Target, a SnoaL-like domain-containing protein from Gammaproteobacteria: MHQLEPAIAQFIQAHNRHDTATLVSFFDPEAVVLAQGQIWVGHAAIWCWQQQQPVNHRLEITAVRRHFGEFYLQTRWHSAANDADDCQYVFALQDGKISRLIVQTKSQTR

Starting nanobody, numbered sequentially along the chain: QVQLVESGGGLVQAGGSLRLSCAASGRTDSISQMGWFRQAPGKERDIVAAISGTTGVTYYADSVKGRFTISRDNAKNTVYLQMNSLKPEDTAVYYCNAGYYDDDLGGYQQSWGQGTQVTVSS

Folding the sequences together gives this model.
Amino acid sequence: MHQLEPAIAQFIQAHNRHDTATLVSFFDPEAVVLAQGQIWVGHAAIWCWQQQQPVNHRLEITAVRRHFGEFYLQTRWHSAANDADDCQYVFALQDGKISRLIVQTKSQTR
Amino acid sequence: QVQLVESGGGLVQAGGSLRLSCAASGRTDSISQMGWFRQAPGKERDIVAAISGTTGVTYYADSVKGRFTISRDNAKNTVYLQMNSLKPEDTAVYYCNAGYYDDDLGGYQQSWGQGTQVTVSS
Repeated sequence: MHQLEPAIAQFIQAHNRHDTATLVSFFDPEAVVLAQGQIWVGHAAIWCWQQQQPVNHRLEITAVRRHFGEFYLQTRWHSAANDADDCQYVFALQDGKISRLIVQTKSQTR
Repeated sequence: QVQLVESGGGLVQAGGSLRLSCAASGRTDSISQMGWFRQAPGKERDIVAAISGTTGVTYYADSVKGRFTISRDNAKNTVYLQMNSLKPEDTAVYYCNAGYYDDDLGGYQQSWGQGTQVTVSS
């Protein structure tokens, strides 16, 4: 298991159990998620963003790196039907909460 | 599987209160989250409030914060939505939802109640 900041580790666990109420609580009230060419600002938008994620997928961390105070997680989505896309999650934290999350798919960055 | 039985809807005047109940049965120990959604005519079903089955953390849509309270009675596997200071725009069919894990069914599952009408007259 990779060593993770508590908020990031708990985000992964809440995501994988589809516990959106708990997941949102790890973000600052004014936090932003940048994903799929869209921006989601604040808890209400982040709730909607998480609810749009595929169900029955498990997010697995394959590598962790820090760079200029941000946390770069290489991840893989797993489903019961097939293995899925590789993604990079980039977390910025403020006072132990997530202030920004960037999600980039490898298949989309070419 | 998880089954949900709702009660408490009805007609109420603006400014009034209602309390919705949702009793869960079946594999209730695997519930990760319960919540209430609503659907007004011509609109999509939207989240109203949710409570984590694991942590007890709550979430509220901005439109209901300070007026609605979600709570859970763990002994009865029942979730309540106390709705105060009701407005005509709260008029909708309200649905109870439970998310739970069942490895035999391929992981995360959702159950929905049949819905209960809440009508707020001005």

All structures and binding outcomes here are computed predictions, with no measurements behind them.

## Step 1: CDR1 and CDR3

True or false: S32G+Y101S+G106R is predicted to outperform the baseline, currently the starting nanobody. Binder Ser32 and Tyr101 hydrogen-bond to the target backbone at Arg17 and Asn16, respectively. Tyr101 also rests against target Arg17, while Gly106 grazes target Asn56.

Result: False, it is predicted to underperform badly. No reliable binding arrangement emerges. Removing the hydrogen-bonding side chains may contribute, but no mutation is isolated.

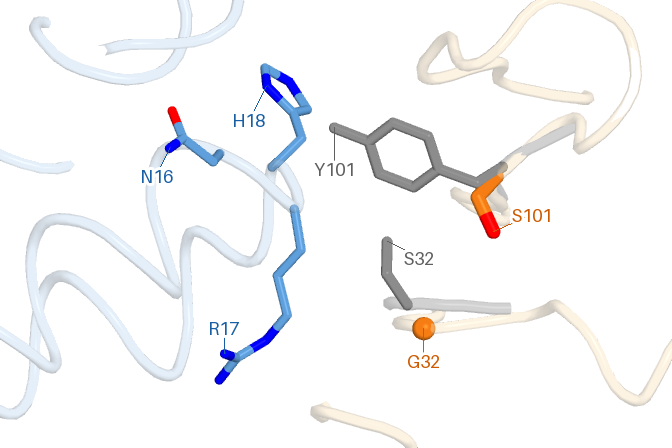
Y101S and S32G overlaid on the baseline pose near target Asn16, Arg17 and His18, with old side chains gray, new ones orange and target residues blue. These views use one predicted model apiece and draw its polar contacts as dashes; the text counts only contacts that most of the models share.

## Step 2: all three CDRs

Does S32L+T54E+G107S weaken predicted binding? Binder Ser32 bonds to the backbone of target Arg17, Thr54 lies against that arginine, and Gly107 brushes target Asn56.

Result: Yes, severely, and the binder's placement becomes uncertain. Leucine cannot replace serine's side-chain hydrogen bond, which is one possible cause.

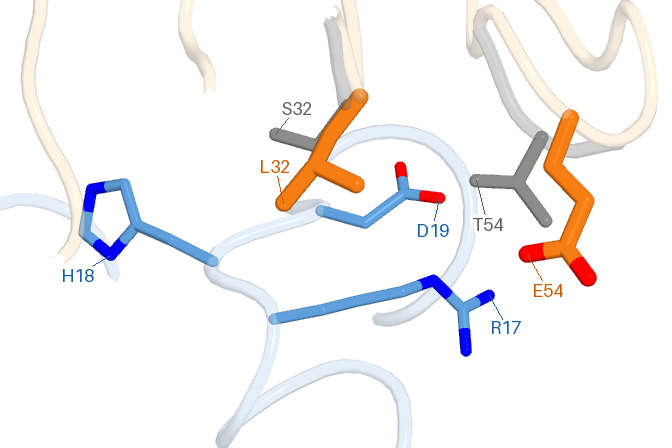
S32L and T54E overlaid on the baseline pose beside target Arg17, His18 and Asp19.

## Step 3: positions 107 and 109

Does predicted binding rise after G107W+Q109S? In CDR3, Gly107 only skims target Asn56, and Gln109 has no lasting target contact.

Result: No, it falls sharply, leaving no dependable model of the complex. Such sparse original contacts do not explain the loss.

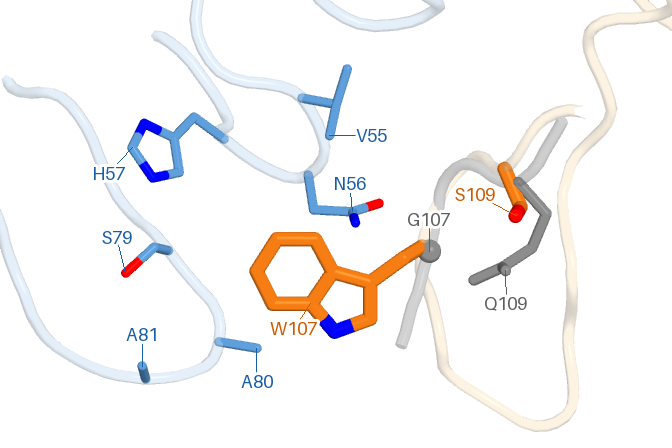
G107W and Q109S overlaid on the baseline pose near target Val55, Asn56, His57 and Ser79.

## Step 4: position 53

Is predicted binding preserved, improved or reduced following G53S? This CDR2 glycine makes no consistent contact with the target.

Result: Reduced, and the pose is unresolved. Serine allows fewer backbone shapes than glycine, but the contacts themselves offer no explanation.

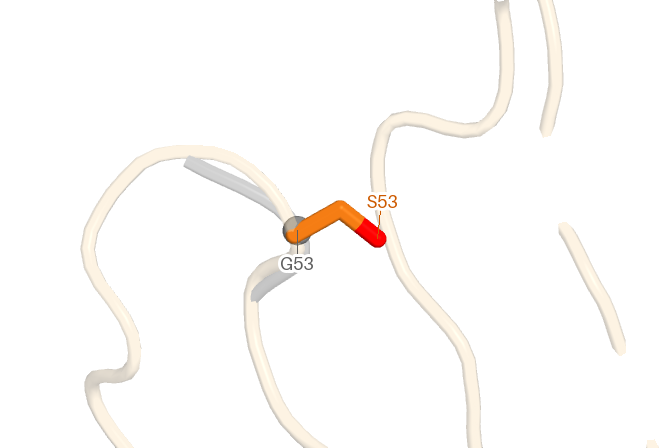
G53S, with no target residue near enough to draw.

## Step 5: positions 107 and 110

Is G107W+Q110D predicted to strengthen or weaken binding? Binder Gly107 lightly touches target Asn56, while Gln110, also in CDR3, has no stable contact.

Result: Predicted to weaken it greatly. Without a trustworthy pose, the effects of added bulk and negative charge cannot be told apart.

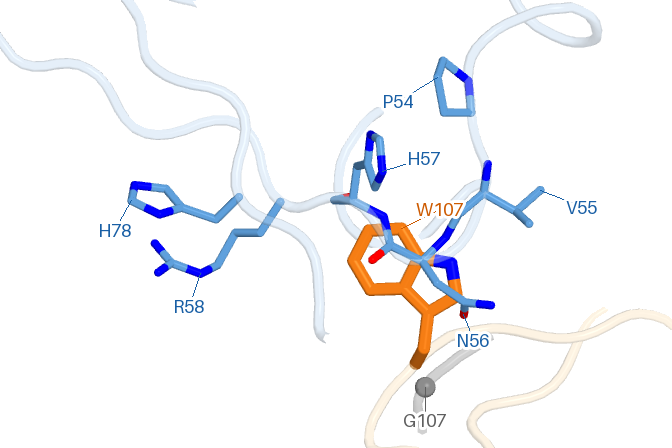
G107W overlaid on the baseline pose near target Asn56, His57, Arg58 and His78.

## Step 6: positions 109 and 110

Suppose Q109S+Q110D were present, replacing two CDR3 glutamines that do not steadily engage the target. Would predicted binding be poorer?

Result: Yes, much poorer, with no settled placement. Lost contacts cannot account for this, so an effect on the loop's shape is possible.

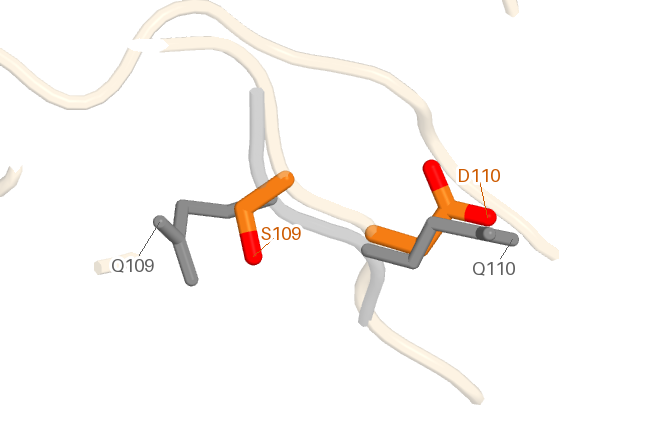
Q109S and Q110D overlaid on the baseline pose, with no target residue within drawing range.

## Step 7: two glycines

True or false: G53S+G107W is predicted to outperform the baseline. Binder Gly53 has no regular target contact, and Gly107 just reaches target Asn56.

Result: False, it is predicted to fall far short, with no credible pose. Replacing both glycines may restrict the loops in this background.

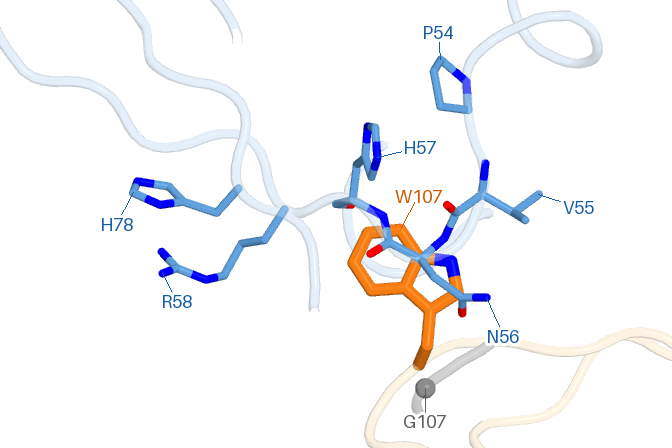
G107W overlaid on the baseline pose alongside target Val55, Asn56, His57 and His78.

## Step 8: position 99

Does G99N weaken predicted binding? Gly99, in CDR3, has no side chain and no persistent target contact.

Result: No, it strengthens it greatly, and this variant becomes the baseline. Asn99 hydrogen-bonds to the backbone of target His18 and nestles against that loop residue. Binder Tyr108 also gains contact with target Arg17. The short amide side chain probably anchors CDR3 by reaching a backbone group that glycine left unused.

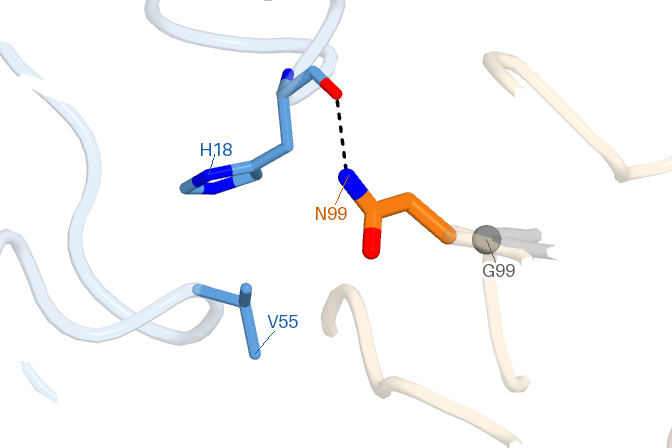
G99N with target His18 and Val55.

## Step 9: positions 53, 107 and 109

Does predicted binding rise after G53S+G107W+Q109S? In the new baseline, binder Gly53 and Gly107 lack steady target contacts, and Gln109 grazes target Val55.

Result: Yes, it rises, and all three mutations carry forward. Trp107 spreads across target Asn56, His57, His78, Ser79 and Ala80, where two strands meet loops. Ser53 still makes no lasting contact, and Ser109 only brushes Val55.

The broad indole ring is a plausible source of the gain, though it is not tested alone. Each of these mutations appeared in unsuccessful variants before Asn99 was present, suggesting that they need an anchored CDR3.

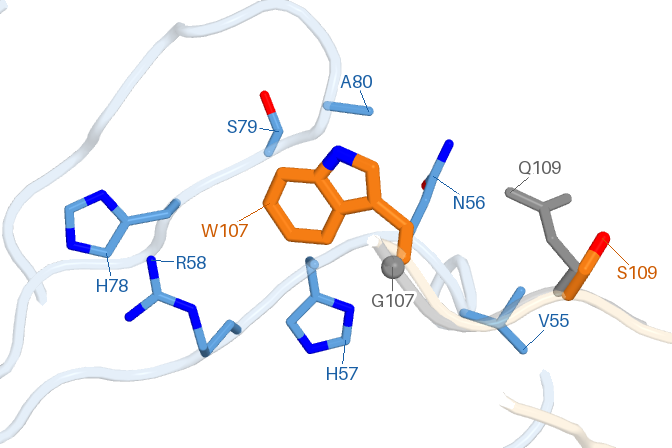
G107W and Q109S by target Val55, Asn56, His57, His78, Ser79 and Ala80.

## Step 10: positions 52 and 108

Is predicted binding preserved, improved or reduced following S52A+Y108L? Ser52 in CDR2 hydrogen-bonds to target Asp19 and Thr22. Tyr108 in CDR3 leans on target Arg17, His18 and Val55.

Result: Greatly reduced, and the pose becomes unreliable. Alanine lacks the bonding hydroxyl and leucine lacks the flat ring, so either loss could matter.

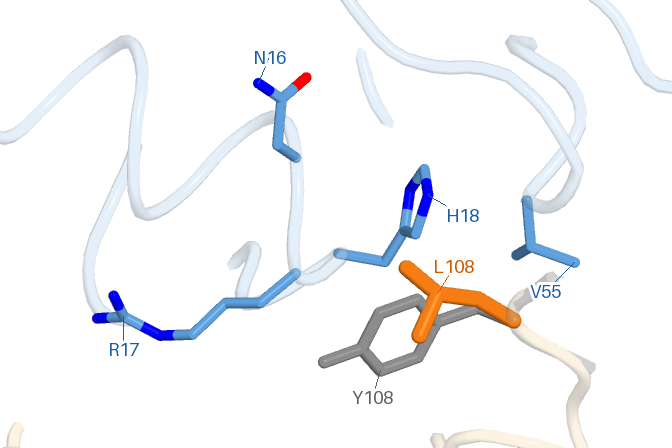
Y108L overlaid on the baseline pose near target Arg17, His18 and Val55.

## Step 11: positions 33 and 107

Is Q33T+W107E predicted to strengthen or weaken binding? Gln33 in CDR1 hydrogen-bonds to the backbone of target Thr20 and Ala21. Binder Trp107 covers the target patch around His57 and His78.

Result: Predicted to weaken it drastically, with no convincing arrangement. Threonine may be too short to reach that backbone, and glutamate replaces a broad ring with a charge.

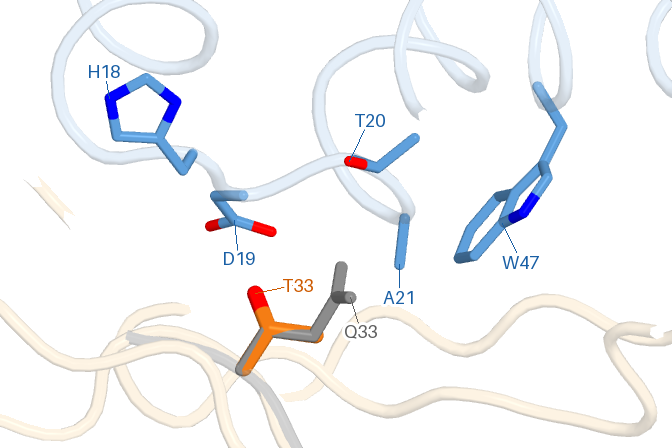
Q33T overlaid on the baseline pose near target Asp19, Thr20, Ala21 and Trp47.

## Step 12: positions 57, 59 and 110

Suppose V57A+Y59F+Q110M were present. Would predicted binding be poorer? In CDR2, Val57 sits against target Thr22, and Tyr59 against target Ala21, Val24 and Trp47. Gln110 in CDR3 meets target Val55.

Result: Yes, far poorer. Ala57 touches target Ala21 and Thr22, Phe59 trades Val24 for Ala44, and Met110 stays against Val55. Alanine may fill its space less well than valine, but these modest shifts do not explain so large a drop.

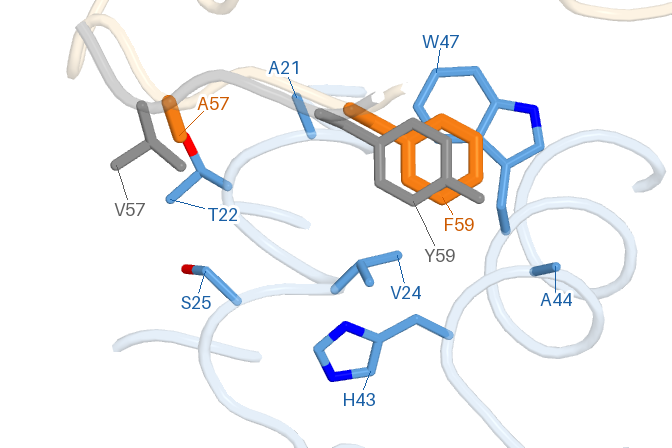
Y59F and V57A facing target Ala21, Thr22, Val24, Ala44 and Trp47.

## Step 13: positions 58, 108 and 109

True or false: T58D+Y108R+S109P is predicted to outperform the baseline. Thr58 in CDR2 skims target Ala21. In CDR3, Tyr108 contacts target Arg17, His18 and Val55, and Ser109 grazes Val55.

Result: False, it is predicted to underperform. Arg108 hydrogen-bonds to the target backbone at His15, Pro54 and His57, and the backbone of Pro109 bonds to target His18. Asp58 has no steady contact.

Meanwhile, binder Trp107 loses target His57 and His78, and binder Ser32 shifts from Arg17 toward His18. The new hydrogen bonds may not repay the disturbed packing.

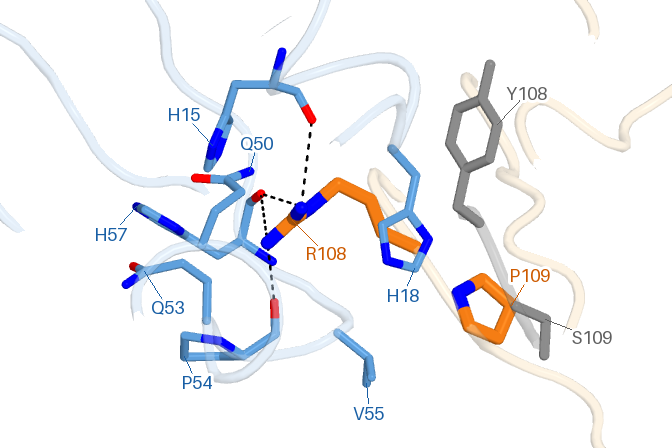
Y108R and S109P among target His15, His18, Pro54, Val55 and His57.

## Step 14: positions 59 and 109

Does Y59F+S109N weaken predicted binding? Binder Tyr59 rests on target Ala21, Val24 and Trp47, while Ser109 makes only glancing contact with target Val55.

Result: No, it strengthens it, giving a new baseline. Phe59 keeps those partners and adds target His43 and Ala44, while Asn109 remains peripheral. A ring without a hydroxyl may suit this largely nonpolar helical surface, although neither mutation is isolated. Y59F also appeared in step 12, so that loss probably involves its companions.

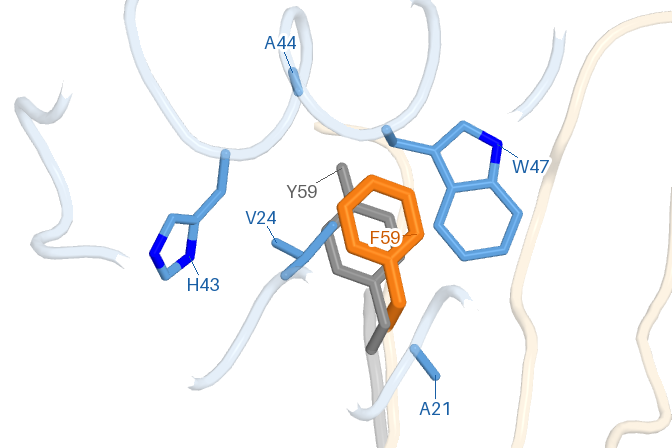
Y59F against target Ala21, Val24, His43, Ala44 and Trp47.

## Step 15: positions 33, 55 and 107

Does predicted binding rise after Q33R+T55Q+W107Q? Binder Gln33 bonds to the target backbone at Thr20 and Ala21, and Thr55 in CDR2 bonds to target Thr22. Binder Trp107 spans target Asn56 to Arg58 and His78 to Ala80.

Result: No, it falls steeply, and no clear pose remains. Longer side chains at 33 and 55 may misplace their bonding groups, and glutamine offers less surface than tryptophan.

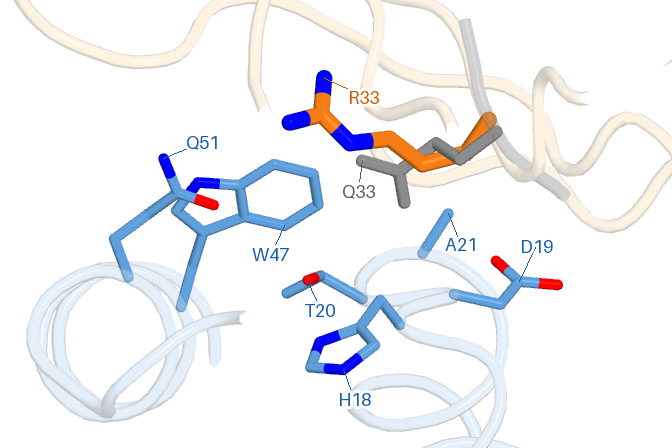
Q33R near target Asp19, Thr20, Ala21, Trp47 and Gln51.

## Step 16: position 58

Is predicted binding preserved, improved or reduced following T58S? Binder Thr58 makes only slight contact with target Ala21.

Result: Preserved, and the baseline stays as it is. Ser58 brushes Ala21 in the same way, suggesting that threonine's methyl group adds little.

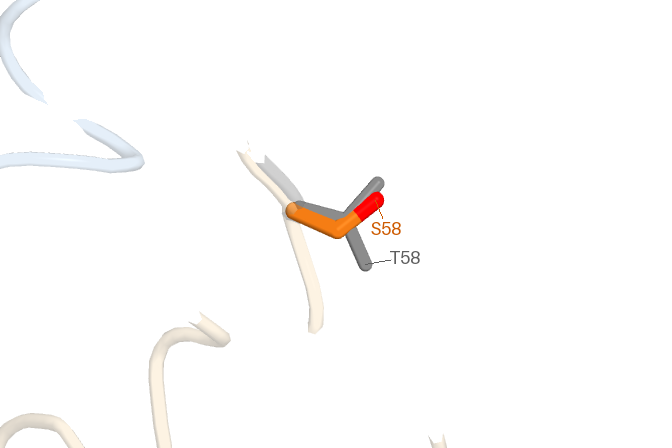
T58S, with no target residue close enough to show.

## What the predictions favor

The best design comes from step 14 and carries G53S+Y59F+G99N+G107W+Q109N. Its predicted binding is far better than the starting nanobody's, and its interface is modelled with confidence.

Final sequence: QVQLVESGGGLVQAGGSLRLSCAASGRTDSISQMGWFRQAPGKERDIVAAISSTTGVTFYADSVKGRFTISRDNAKNTVYLQMNSLKPEDTAVYYCNANYYDDDLGWYNQSWGQGTQVTVSS

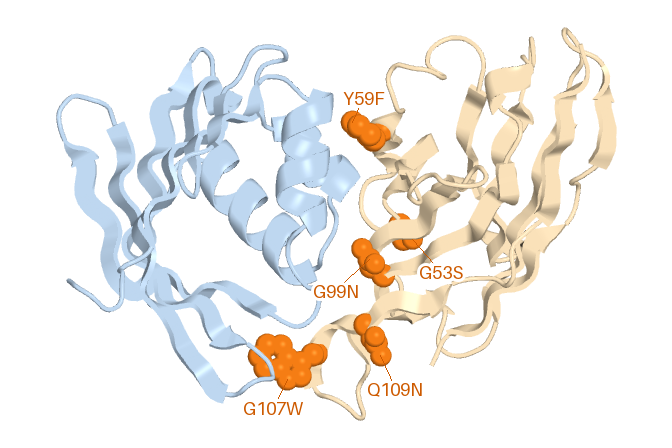
The final complex, with the target pale blue, the binder pale orange and side chains that differ from the start as orange spheres.

Along target Arg17 to Thr22, the predictions favor polar side chains of suitable reach. Binder Ser32, Gln33 and Asn99 bond to the target backbone, while Ser52 and Thr55 provide hydroxyls near target Thr22. Asn99 has the clearest support, being the only gain from a lone mutation.

Around these bonds, the models favor aromatic rings: binder Phe59 on the helical surface including Val24 and Trp47, Trp107 by target His57 and His78, and Tyr108 against target Arg17, His18 and Val55. Nonpolar binder Ile47, Ala50 and Val57 fill in against target Trp47 and Thr22. Binder position 58 accepts serine or threonine.

The predictions argue against removing or resizing the hydrogen-bonding side chains, or replacing the rings at 107 and 108, though this evidence comes from combined mutations. They also caution against adding bulk at 107 without Asn99, and against pursuing extra hydrogen bonds at the expense of existing packing.